# A nanobody against a clostridial excisionase-family protein

The starting design is a nanobody that uses all three CDR loops to engage a DNA binding domain protein of the excisionase family from Clostridia.

Target: MRLGDLRDLPPFLTVEEAAELLRLKKRTAYDLVARGEIPSVRLGRFIRIPAASVIRMARLGELEEGGAGPEKHNS

Starting design: QVQLQESGGGLVQAGGSLRLSCAASGTIFSILVMGWYRQAPGKERELVASINFLGIAEYADSVKGRFTISRDNAKNTVYLQMNSLKPEDTAVYYCAVLAITSSSTGRLREYWGQGTQVTVSS

Here is the predicted structure of the unmutated complex.
Amino acid sequence: MRLGDLRDLPPFLTVEEAAELLRLKKRTAYDLVARGEIPSVRLGRFIRIPAASVIRMARLGELEEGGAGPEKHNS
Amino acid sequence: QVQLQESGGGLVQAGGSLRLSCAASGTIFSILVMGWYRQAPGKERELVASINFLGIAEYADSVKGRFTISRDNAKNTVYLQMNSLKPEDTAVYYCAVLAITSSSTGRLREYWGQGTQVTVSS
């Protein structure tokens, strides 16, 4: 896959490109897409994964903790 | 910049256990994948285990059932529990992190630790 050490993600990924990015087996990636656990859009018969959706999913935990950056609760 | 702090390596007898830790710090927007690679003398670096932000792990066949990867998202830390160690597990173990460093562009970076020696004596 051409995404590994690239500076920027393309705006849309194939399911196979998402699998390589996230270290998933192909069949696992297709299964997660089918169940809606990886967001996708349909362009005719083609399935594409918006990179922005992956970025939002990966970031959600950190944004919920603070304003300009993550704040940690003291233990 | 991003810093990876590895710990937990060392010398252990065959059949023993070690736990590796790697904490990522610095300017990171989010982490997509964390994992461990190893390189034995005279061999190519190989993936040992990885875990992505969905919590899905991948293992090399040679370590399945013996090693367990886990991550603590709040601490940006990945752990590798290595049980039933064998002399062939002897290698330098590298922590690796694939991260997004910019909220607006989705810019990817791959970061590597300095490596920690694991030596398994027979």

Numbering is sequential along each chain, with no antibody scheme applied. Every structure and effect on binding here comes from prediction, and none has been measured.

The binder's CDR1 lies against the target's L21 to R23 and the helix bearing I55, A58 and R59. In CDR2, F53 rests among the target's L22, V54, M57 and A58. In CDR3, G106 and L108 form backbone hydrogen bonds with the target's L9 and R7, respectively. Each variant is compared with the parent sequence, the best design up to that point, and mutation positions always refer to the binder.

## The helical face

With F to S at position 53 and R to Y at position 107 in place, the binder is predicted to underperform the parent sequence. No reliable pose emerges. The binder's R107 only grazes the target's R7 and D8, whereas serine removes a ring from a hydrophobic patch. That is the likelier cost, although the mutations are not separated.

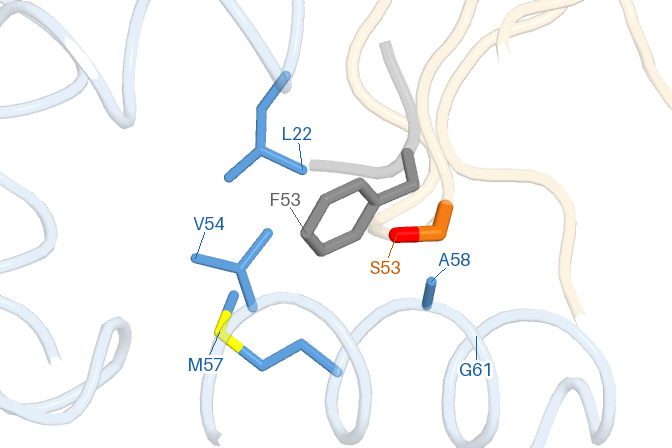
F to S at position 53 near target L22, V54, M57 and A58, with the old side chain gray, the new one orange and target residues blue. The close-ups each come from a single predicted structure, whose polar contacts are dashed; the text counts only contacts that most of the models share.

Under I to P at position 56, predicted affinity falls sharply, and the binder cannot be placed with confidence. Isoleucine leans on the target's L24. Proline restricts the backbone and lacks an amide hydrogen, so it may distort CDR2.

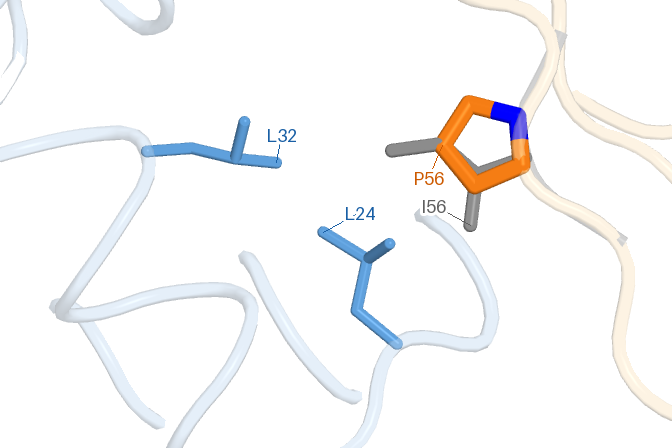
I to P at position 56, overlaid on the parent pose beside target L24 and L32.

Consider S to W at position 30. It greatly hurts predicted binding and leaves the pose uncertain. The small serine sits against the target's A58, where there is probably no room for an indole ring.

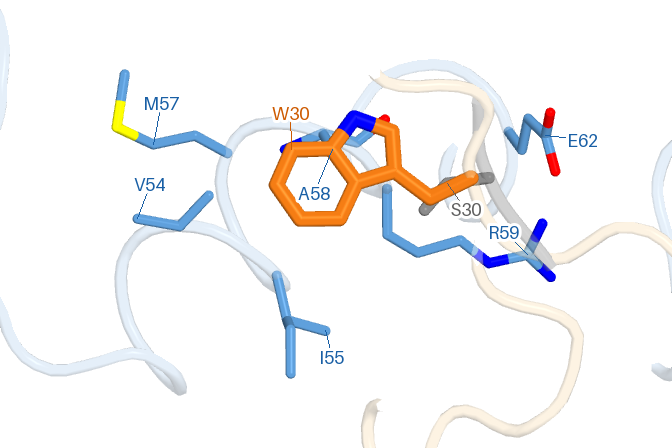
S to W at position 30, overlaid on the parent pose near target I55, A58, R59 and E62.

## CDR3 and the flank of CDR2

Computationally, the binder carrying L to V at position 54 and L to F at position 108 binds less favorably than the parent sequence. Valine loses leucine's contact with the target's I38. Phenylalanine keeps the backbone bond and adds side-chain contact with the target's R7 and D8, while the binder's E110 gains a salt bridge to the target's R23. These gains evidently fall short, but neither mutation can be blamed alone.

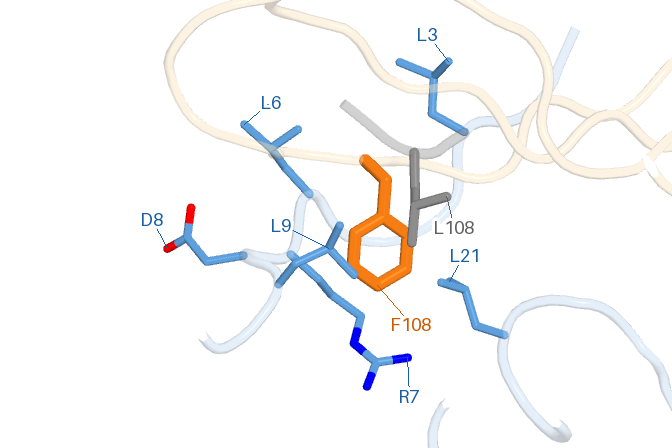
L to F at position 108 among target R7, D8, L9 and L21.

When G to H at position 106 is introduced, the modelled complex is tighter. Histidine preserves the backbone bond to the target's L9 and reaches the target's A52 and I55, apparently filling space that glycine leaves empty. The binder's E58 loses contact with the target's K25, but this variant becomes the parent sequence.

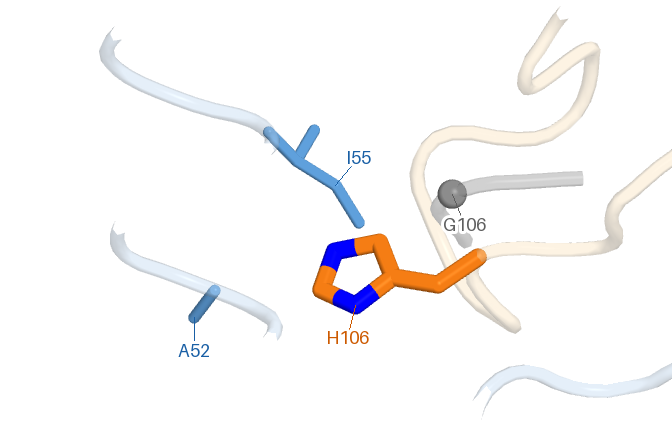
G to H at position 106 beside target A52 and I55.

After I to Y at position 56 and R to Y at position 109, the binder shows a predicted gain in affinity. The binder's Y56 keeps the contact with the target's L24 and extends across T28 and L32, a surface suited to a broad ring. Its Y109 only brushes the target's L6, less contact than arginine makes, and its F29 loses hold of the target's I55 and R59. Position 56 looks the likelier source of the gain, though it is not isolated. Both mutations are carried forward.

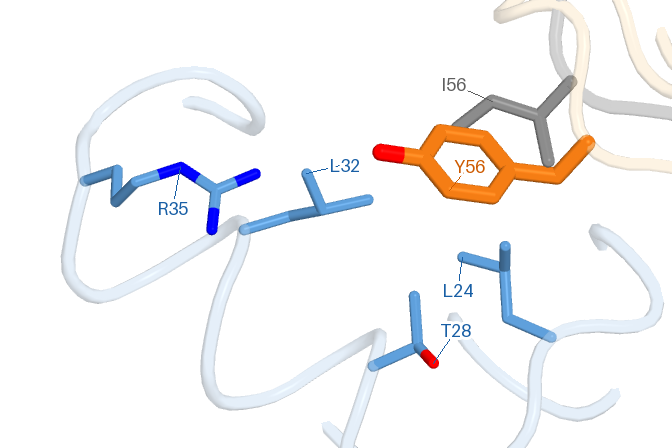
I to Y at position 56 with target L24, T28, L32 and R35.

## The CDR2 loop and the base of CDR3

With N to Q at position 52 in place, the binder is predicted to fall far short of the parent sequence, and its placement becomes unreliable. Asparagine nestles against the target's L22 and hydrogen-bonds to its backbone. Glutamine offers the same amide on a longer arm, which probably overshoots.

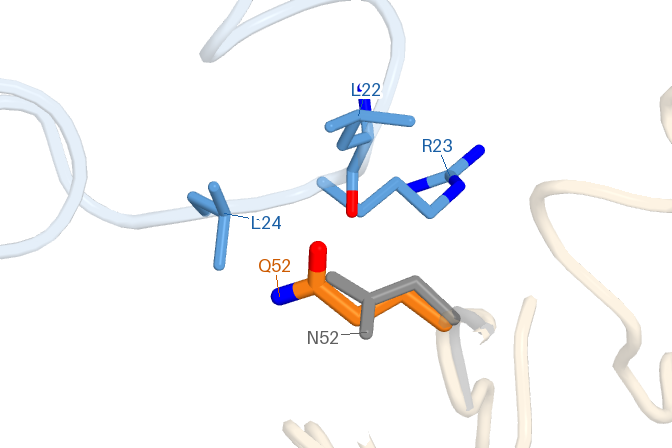
N to Q at position 52, overlaid on the parent pose near target L22, R23 and L24.

Under Y to R at position 56, computed affinity drops steeply. Arginine still touches the target's L24 but gives up T28 and L32. The binder shifts, and its E58 loses a salt bridge to the target's R23. A flexible, charged side chain seems a poor cover for this largely nonpolar surface.

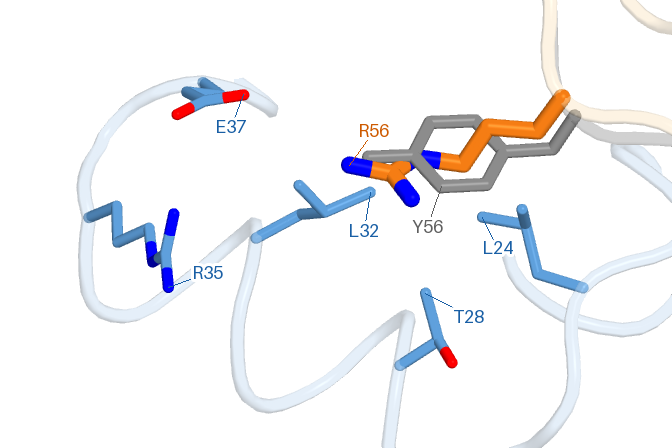
Y to R at position 56 with target L24, T28, L32 and R35.

Consider Y to N at position 111. It severely hurts predicted binding, and no dependable pose is found. The tyrosine has no consistent target contact in this parent, so the contacts do not explain the result. It may help support the shape of CDR3.

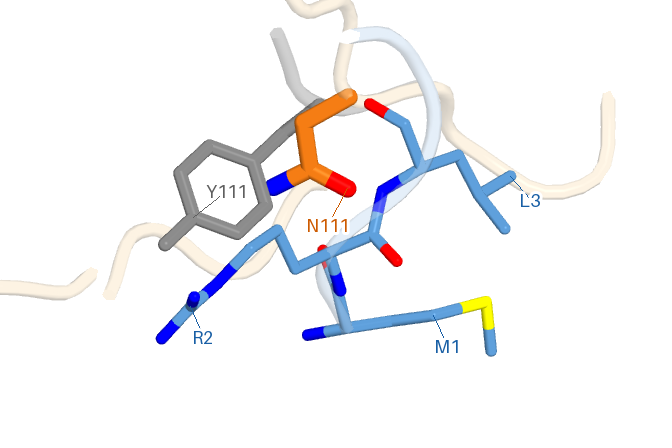
Y to N at position 111, overlaid on the parent pose near target M1, R2 and L3.

Computationally, the binder carrying F to L at position 53 and E to S at position 110 binds far less favorably than the parent sequence. Leucine keeps the target's M57 and A58 but lets go of L22 and V54. Serine hydrogen-bonds to the backbone of the target's G4, which glutamate hardly reaches. Elsewhere, the binder's I31 loses a backbone bond to the target's E62, and its I100 parts from the target's L9.

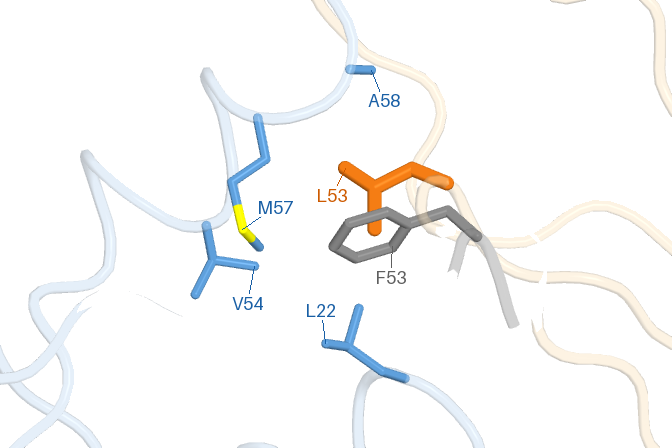
F to L at position 53, from the double variant, with target L22, V54, M57 and A58.

When F to L at position 53 is introduced alone, the modelled complex is weaker. Leucine retains the target's L22 this time but still misses V54, and the binder's I31 and I100 suffer the same losses. The patch seems to need the ring's reach as well as its hydrophobicity. The milder decline also suggests that serine at position 110 adds a cost in the previous variant, despite its new bonds.

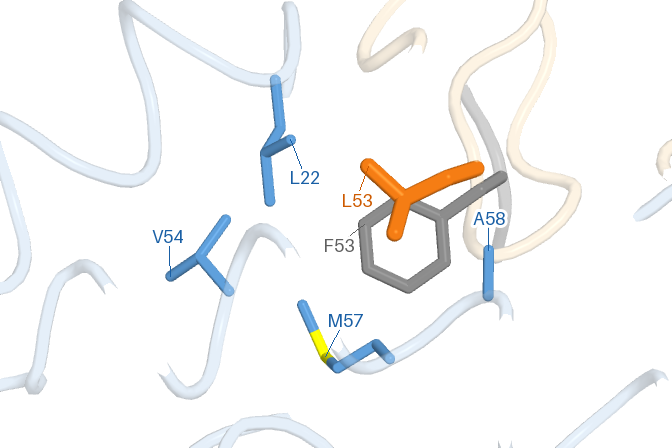
F to L at position 53 alone, with target L22, V54, M57 and A58.

After F to R at position 53 and Y to T at position 109, the binder shows a large predicted loss in affinity and has no well-defined pose. Arginine would put a charge in the hydrophobic patch, while threonine replaces a ring that only skims the target's L6. The first looks more disruptive, but either could contribute.

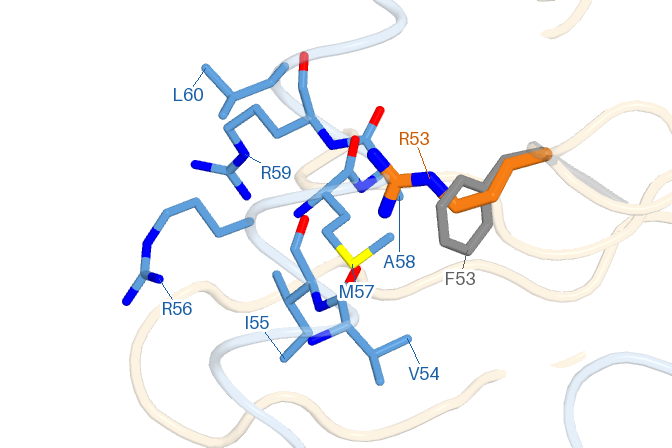
F to R at position 53, overlaid on the parent pose near target V54, M57 and A58.

## The charged patch at target E20 and R23

With L to R at position 98 in place, the binder is predicted to outperform the parent sequence. Leucine scarcely meets the target's L21. Arginine lies against it, hydrogen-bonds to the backbone of the target's E20 and L21, and forms a salt bridge with E20. These bonds presumably outweigh repulsion from the target's nearby R23. The binder's F29 also regains the target's I55 and R59, and the mutation is kept.

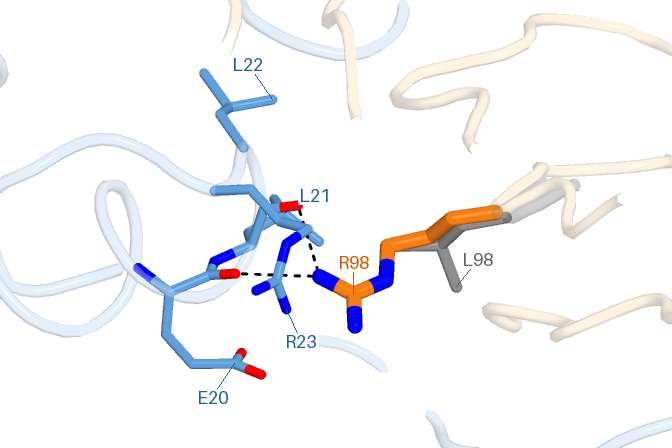
L to R at position 98 with target E20, L21, L22 and R23.

Under E to Y at position 58, predicted affinity goes down markedly, and the pose is no longer trustworthy. Glutamate forms a salt bridge with the target's R23. Tyrosine cannot balance that charge and may also be too bulky.

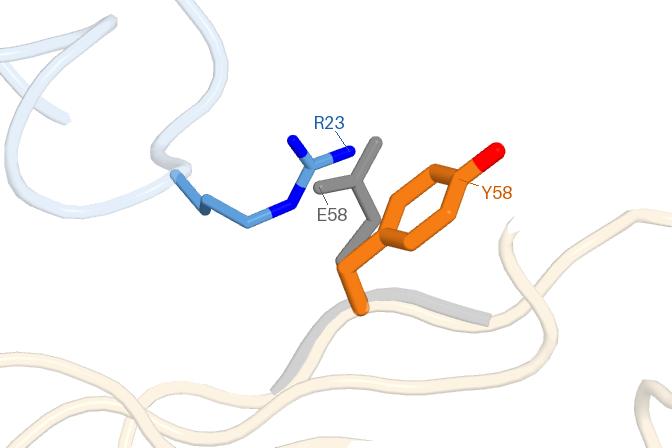
E to Y at position 58, overlaid on the parent pose beside target R23.

## The N-terminal strand and the tip of CDR2

Consider L to I at position 108. It leaves predicted binding about the same. Isoleucine retains the backbone bond to the target's R7 and the nonpolar contacts with L9 and L21, which probably matter most here. The binder's E110 loses a backbone bond to the target's G4. With no gain, the parent sequence stays.

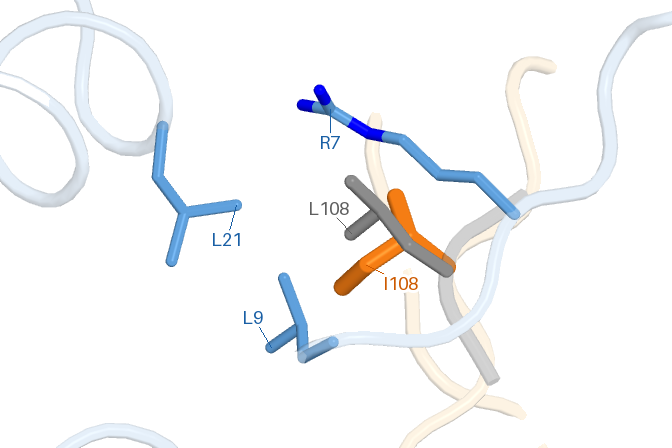
L to I at position 108 with target R7, L9 and L21.

Computationally, the binder carrying Y to K at position 109 binds much less favorably than the parent sequence. By now the tyrosine rests against the target's L3 and L6, while lysine finds no lasting partner. The pose moves, and the binder's E110 loses its bond to the target's G4. The ring may steady this strand, although charge alone is an incomplete explanation, since earlier parents have arginine here.

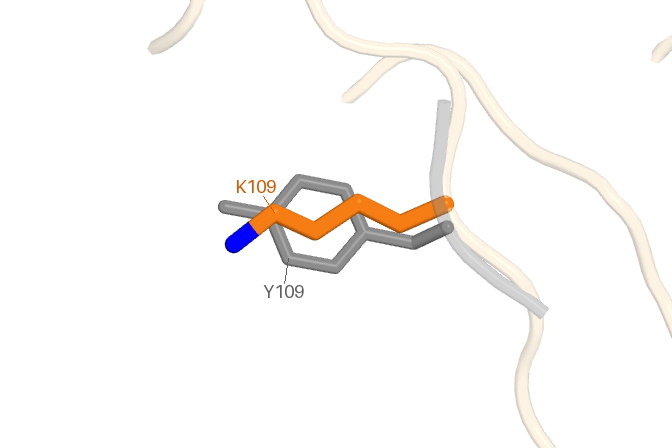
Y to K at position 109, with the parent binder overlaid on the new pose.

When L to S at position 54 is introduced, the modelled complex is weaker. The contact with the target's I38 disappears, and the binder's N52 loses its close fit against the target's L22. A new backbone bond to the target's K72 apparently does not compensate. Like valine, serine seems too short to reach I38.

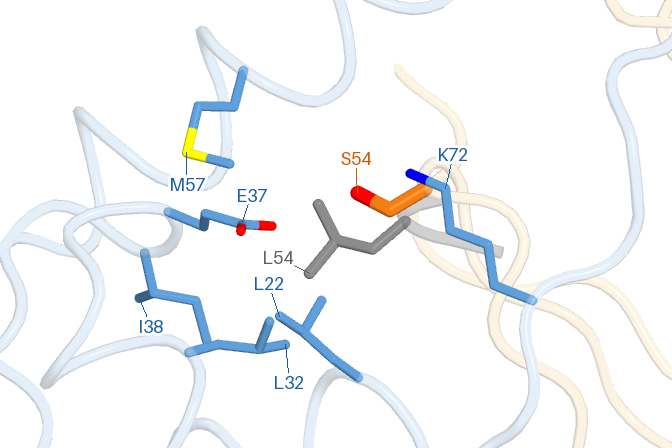
L to S at position 54 near target L22, I38 and K72.

## What the target wants

The best design carries I to Y at position 56, L to R at position 98, G to H at position 106 and R to Y at position 109. It is predicted to bind far better than the starting design, with a confidently modelled interface.

Final design: QVQLQESGGGLVQAGGSLRLSCAASGTIFSILVMGWYRQAPGKERELVASINFLGYAEYADSVKGRFTISRDNAKNTVYLQMNSLKPEDTAVYYCAVRAITSSSTHRLYEYWGQGTQVTVSS

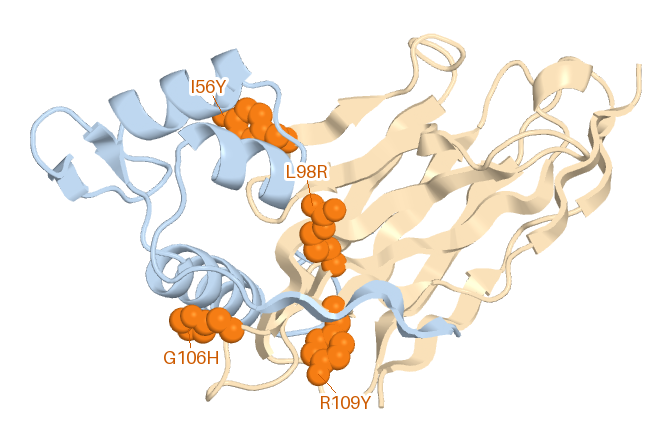
The final complex, with the target pale blue, the binder pale orange and the mutated side chains as orange spheres.

The predictions favor binder side chains large enough to cover the target's nonpolar patches: F53 against L22, V54, M57 and A58, Y56 across L24, T28 and L32, and L54 reaching I38. Along CDR3, they favor backbone pairing with the target's N-terminal strand, supported by histidine at position 106, leucine or isoleucine at 108 and tyrosine at 109. Polar groups fare well where they have a definite partner: the binder's N52 with the backbone of the target's L22, its E58 with the target's R23, and its R98 with the target's E20.

The same predictions argue against a bulky residue at binder position 30, a longer amide at 52, smaller side chains at 53 and 54, proline or arginine at 56, tyrosine at 58 and lysine at 109. They also favor keeping the binder's E110 and Y111, whose apparent importance is not explained by their contacts in the parents tested.